Side-chain substitutions in a minibinder against an IrrE N-terminal-like protein

The target, an IrrE N-terminal-like domain-containing protein from Hyphomicrobiales: MAILKKSVTAPRPPETYNTSTAARDALRLAEGRNLRMQPLDVEGLATSIGLKISLESLPNEISGYLKKKDGYWMLGVNALHHPNRRRFTIAHELGHYFLHRHLGNFEDKAIFRRDQQANPREYEANEFAARLLMPEDRFLMVKQEYGDNVSAIAREFGVSELATQFRIDNVTRHLEID

The starting binder, 77 residues long: DLRSILRELEEKAKSPDEKEAVRIMKEAIDSGETNLPELQNKFMAAISDDDPDDNPEVTKLMKKLISLYFKAIREAQ

Computed backbone of the complex, before any changes:
Amino acid sequence: MAILKKSVTAPRPPETYNTSTAARDALRLAEGRNLRMQPLDVEGLATSIGLKISLESLPNEISGYLKKKDGYWMLGVNALHHPNRRRFTIAHELGHYFLHRHLGNFEDKAIFRRDQQANPREYEANEFAARLLMPEDRFLMVKQEYGDNVSAIAREFGVSELATQFRIDNVTRHLEID
Amino acid sequence: DLRSILRELEEKAKSPDEKEAVRIMKEAIDSGETNLPELQNKFMAAISDDDPDDNPEVTKLMKKLISLYFKAIREAQ
Repeated sequence: MAILKKSVTAPRPPETYNTSTAARDALRLAEGRNLRMQPLDVEGLATSIGLKISLESLPNEISGYLKKKDGYWMLGVNALHHPNRRRFTIAHELGHYFLHRHLGNFEDKAIFRRDQQANPREYEANEFAARLLMPEDRFLMVKQEYGDNVSAIAREFGVSELATQFRIDNVTRHLEID
Repeated sequence: DLRSILRELEEKAKSPDEKEAVRIMKEAIDSGETNLPELQNKFMAAISDDDPDDNPEVTKLMKKLISLYFKAIREAQ
């Protein structure tokens, strides 16, 4: 039985830094700093590498931002969003920090909107965030333990049930199934 | 089927976040999108927080729609 998925056959965008490698490096940093890994202490990771986090009341359509300051990077996050959403926002901005901050055309302030249309850099930041918050190896182990209990799996990673459902379906479609 | 669940979701989704989730899935179904990792990431970027107690009917239907969509893509391959 053959498993075919579009990501295997689709052309990859040009890479200046590999998202899989960046997410693995970030996870290793967190582990080396003795941060909680499940769910990942994503806020602690950001501050441990020198970012400053600002919880701000922002318009609902604004999730957060990454802004270069004099001598450090500011990570803004919408305080009015659900805690799970805030965790994804922090991970998304860390994606920009790890992947994009050194690129010549990267803006000194990048705004993450909830309704933002995807572009290559936003896709990469989202992919980084998914790999950081729900690393495939750990996710599959937790899925095996909890079976169909989506709520329990979601709690283990500090993400929404809908995001968890997507991840379950996405990672399990690679398995041989009748 | 996918269309009947999507139609029910279009009727029941009330919050901007619920409506955006429905819009993303409708677009994917209409276009036959098969890049499921990219769809996942678009959905994760756009979906609001998920509290099952706030609107459990919409959450339940959305989970069902997602699962059926992945099943449909697998069966088409």

The site was mostly helical. The target offered a nonpolar patch at L162 and F166, bordered by polar and charged residues including R85, E161, Q165, N170 and R173, and the binder approached it mainly with helices 3 and 4. Every structure and outcome here was computed, and none was measured. Each trial altered the template, meaning the best design so far.

Trial 1. Once F43S/F70D was introduced, binding was expected to decrease greatly, and the template was kept. Binder F43, in helix 3, had rested on target L162 and F166, while binder F70, in helix 4, had lain against target F166, D169, N170 and R173. The variant could not be placed reliably. Removing both rings probably stripped the cover from the nonpolar patch, though neither substitution could be blamed alone.

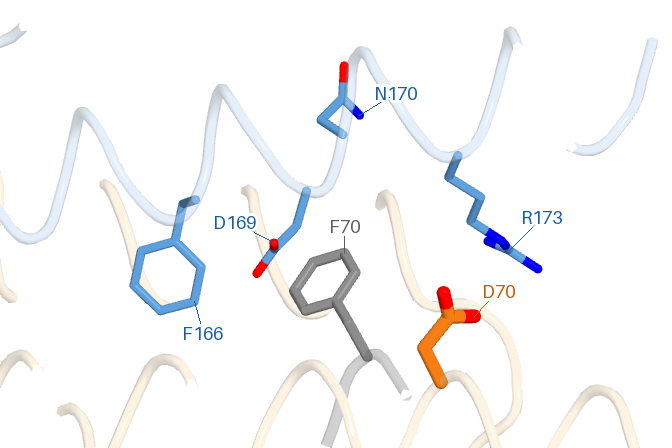
F70D with target F166, D169, N170 and R173, showing the old side chain in gray, the new in orange and target residues in blue. Throughout, dashed lines are the polar contacts of just the one model drawn; the description keeps to bonds found in a majority of the models.

Trial 2. In comparison to the template, the binder carrying F43V showed about the same predicted affinity and was not adopted. Valine still touched target F166 but no longer L162. The binder shifted, its M44 reaching F166 as its L39 left it. A smaller nonpolar residue seemed tolerable here, perhaps because neighbors could compensate.

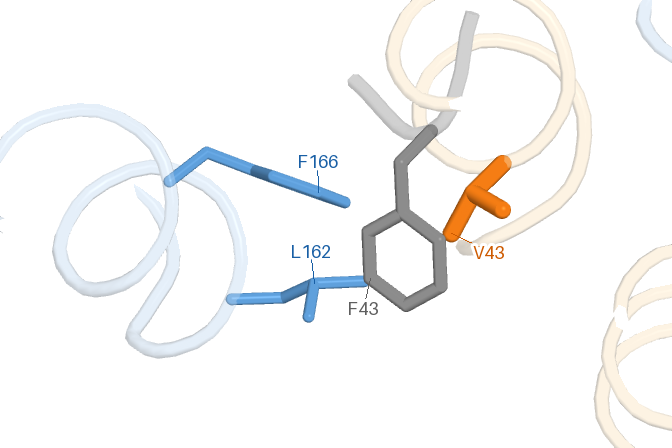
F43V with target L162 and F166.

Trial 3. Given Q40K/A45I/K63I, the model expected diminished binding, so the template stood. In a shifted pose, binder position 40, in helix 3, lost its hydrogen bond to target N170 and lay against target Y123 and F166. Position 45, in the same helix, gave up a backbone hydrogen bond to target R85 and only grazed N126. In helix 4, I63 still touched target E161 but could not form lysine's salt bridge. Any of these lost polar links may have mattered.

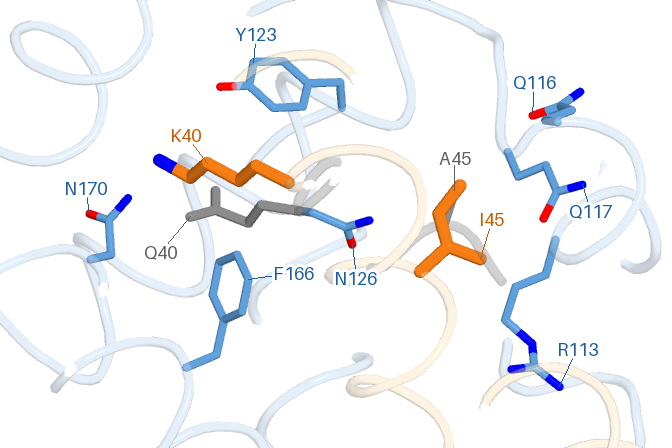
Q40K and A45I with target R113, Q116, Q117, Y123, N126, F166 and N170, the old binder overlaid on the new pose.

Trial 4. Q40K alone likely disfavored complex formation and was set aside. The binder's glutamine had touched target F166 and R167 and hydrogen-bonded to N170. With lysine, no dependable arrangement emerged. In this template, a positive charge near target R167 may have been hard to accommodate.

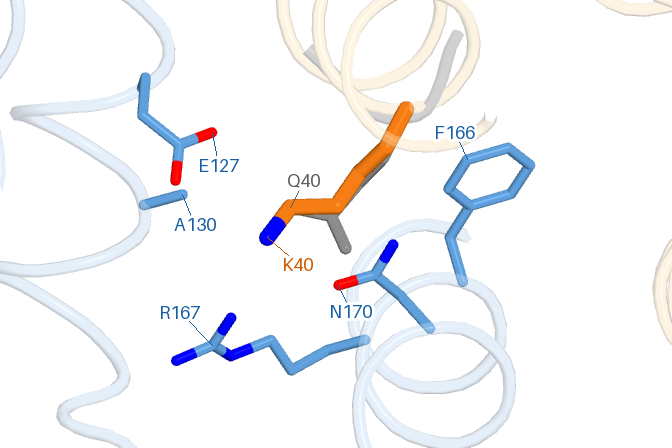
Q40K with target E127, A130, F166, R167 and N170.

Trial 5. The binder was modified through P37K, and its predicted affinity held roughly steady, leaving the template unchanged. The proline, in helix 3, had only brushed target N170 and R173. Lysine reached target E127 but also came near the positive R131, so attraction and repulsion may have cancelled.

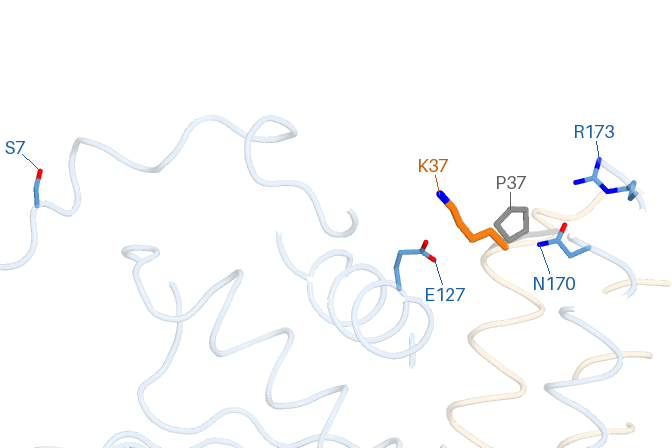
P37K with target S7, E127, N170 and R173.

Trial 6. With Q77L in place, binding was expected to stay about level, and the template was retained. Neither glutamine nor leucine at the binder's C-terminus made lasting contact with the target, so the added hydrophobicity apparently had nothing to act on.

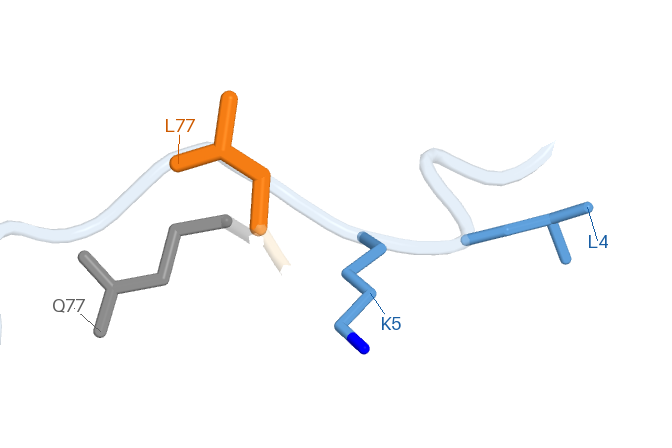
Q77L with target L4 and K5.

Trial 7. Compared with the template, the binder carrying K63R showed a gain in predicted affinity and became the new template. Arginine preserved the salt bridge to target E161, added a hydrogen bond to target Q165 and reached V150. Its longer side chain and broad guanidinium group probably let it serve the acid and the amide together.

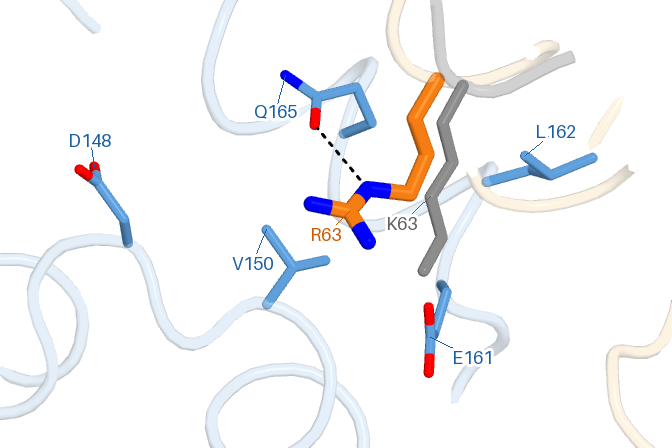
K63R with target D148, V150, E161, L162 and Q165.

Trial 8. Given I66V, the model expected weaker binding, and isoleucine was kept. From helix 4, binder I66 had spanned target L162, Q165 and F166, whereas valine reached only F166. Losing a single carbon probably loosened the fit over the nonpolar patch.

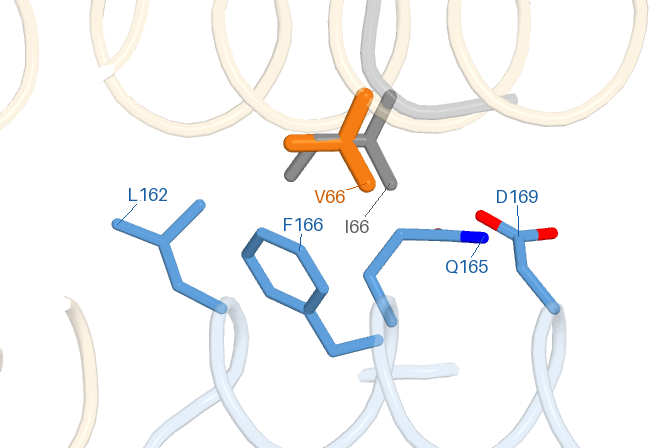
I66V with target L162, Q165, F166 and D169.

Trial 9. R63Y likely disfavored complex formation, so arginine stayed. Tyrosine hydrogen-bonded to target E161 and lay against L162 and Q165, but the salt bridge, the hydrogen bond to Q165 and the V150 contact disappeared. Together with trials 3 and 7, this suggested that binder position 63 benefited more from positive charge than from bulk.

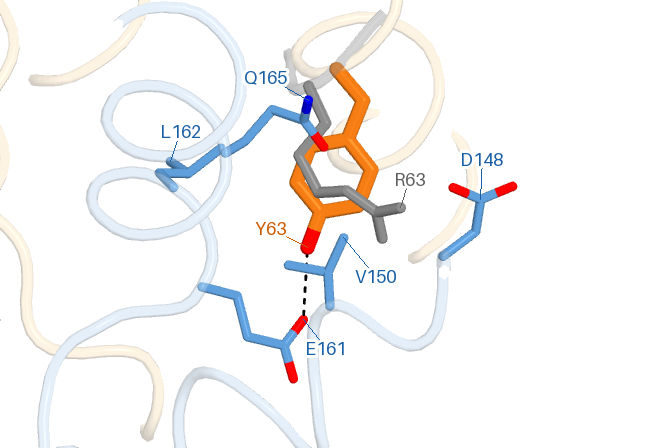
R63Y with target D148, V150, E161, L162 and Q165.

Trial 10. The binder was altered through P52D, and its predicted affinity rose, making this the template. Neither residue at this loop position held a steady target contact, so direct contacts did not explain the gain. Replacing the rigid proline may have let the loop settle differently. New hydrogen bonds joined binder D50 to target N84, binder N41 to target N126, and the backbone of binder M44 to target R85.

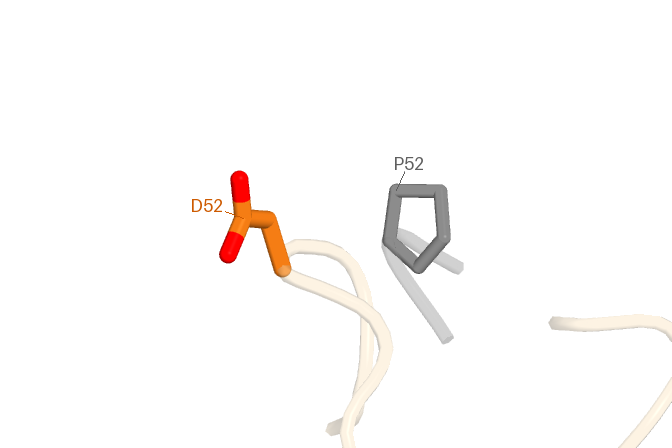
P52D, with no target residue near enough to be drawn.

Trial 11. Once Q40K/D49I/D50I was introduced, binding was expected to increase, and all three substitutions were carried forward. The binder moved, and its K40 formed salt bridges with target E127 and E176 while touching F166 and N170. Binder position 49, at the end of helix 3, traded hydrogen bonds with target S160 and the L162 backbone for contact with R85 and R114, including a backbone hydrogen bond to R85. Loop position 50 left target H82, N84 and S160 for the nonpolar L162, a natural partner for isoleucine. Q40K had fared poorly in trials 3 and 4, so its value seemed to depend on a pose that supplied acidic partners. No single substitution could be credited.

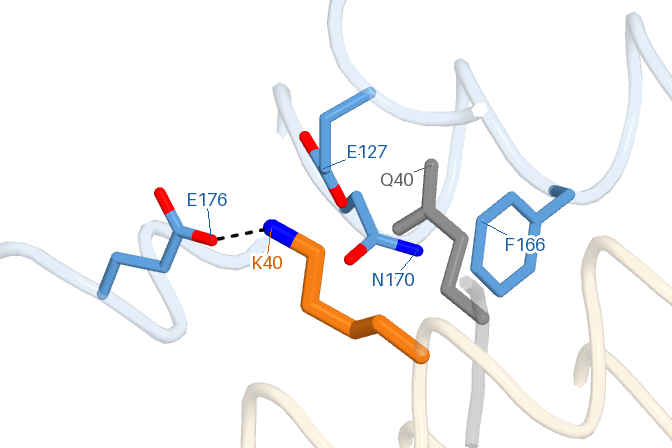
Q40K with target E127, F166, N170 and E176, the old binder overlaid on the new pose.

Trial 12. Relative to the template, the binder carrying K71R showed essentially no change in predicted affinity and was not adopted. Both side chains, in helix 4, lay against target R173. Unlike at position 63, arginine here faced another positive charge, which may explain why it offered nothing extra.

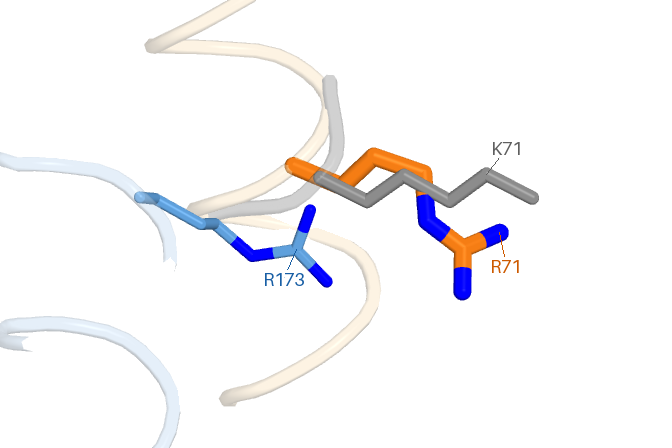
K71R with target R173.

Trial 13. Given N41S, the model expected largely unaltered binding, and asparagine remained. From helix 3, serine touched target Y123 just as asparagine had, suggesting that this contact did not require the larger amide.

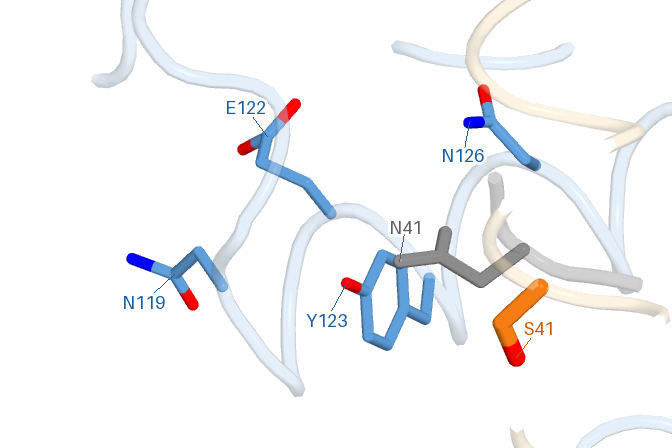
N41S with target N119, E122, Y123 and N126.

Trial 14. L36A/N41D likely disfavored complex formation, and the template was kept. Binder L36, in helix 3, had touched target L175, which alanine did not reach, and binder F70 lost hold of L175 too. Binder D41 still touched target Y123 but brought negative charge toward a helix bearing E122 and E127. Lost nonpolar contact and repulsion were both plausible causes, and the trial did not separate them.

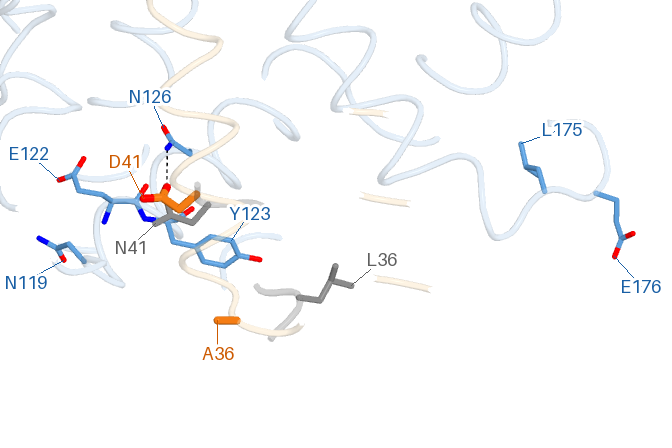
L36A and N41D with target N119, E122, Y123, N126, L175 and E176.

Trial 15. The binder was modified through A45I/M62L, and its predicted affinity rose, so both substitutions were kept. Binder A45 had scarcely reached target N126, whereas isoleucine lay against target R114, perhaps along the nonpolar stem of its side chain. In helix 4, leucine preserved methionine's contact with target L162. The new R114 contact was suggestive, but A45I was never tested alone and had been part of the weaker variant in trial 3.

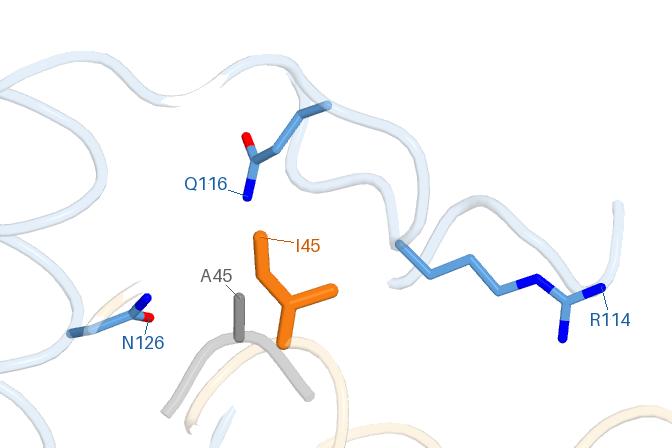
A45I with target R114, Q116 and N126.

The best design overall carried Q40K/A45I/D49I/D50I/P52D/M62L/K63R. It was predicted to bind far better than the start, with a confidently modelled interface.

Its sequence: DLRSILRELEEKAKSPDEKEAVRIMKEAIDSGETNLPELKNKFMIAISIIDDDDNPEVTKLLRKLISLYFKAIREAQ

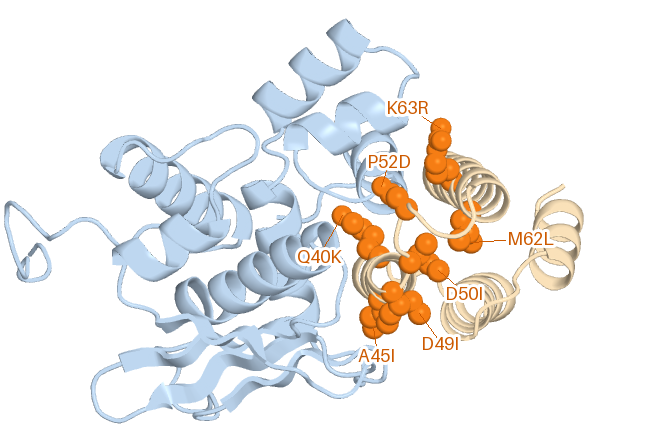
The final complex, with the target in pale blue, the binder in pale orange and side chains that differ from the start as orange spheres.

For this target, the predictions favored nonpolar cover over L162 and F166, supplied by binder F43, M44, I47, I50, L62, I66 and F70. Position 43 tolerated valine, but position 66 preferred isoleucine. At the edges, the favored design placed binder L36 and F70 against target L175, and binder I45 and I49 against target R114.

Among charged residues, the predictions favored arginine at binder position 63, paired with target E161 and reaching Q165 and V150. Lysine at 40 appeared useful only in a pose that let it pair with target acids such as E127. The substitutions tried singly at binder positions 37, 41, 71 and 77 made little difference. The predictions argued against replacing F43 and F70 together with small polar residues, shortening I66, removing the charge at 63, or combining L36A with N41D.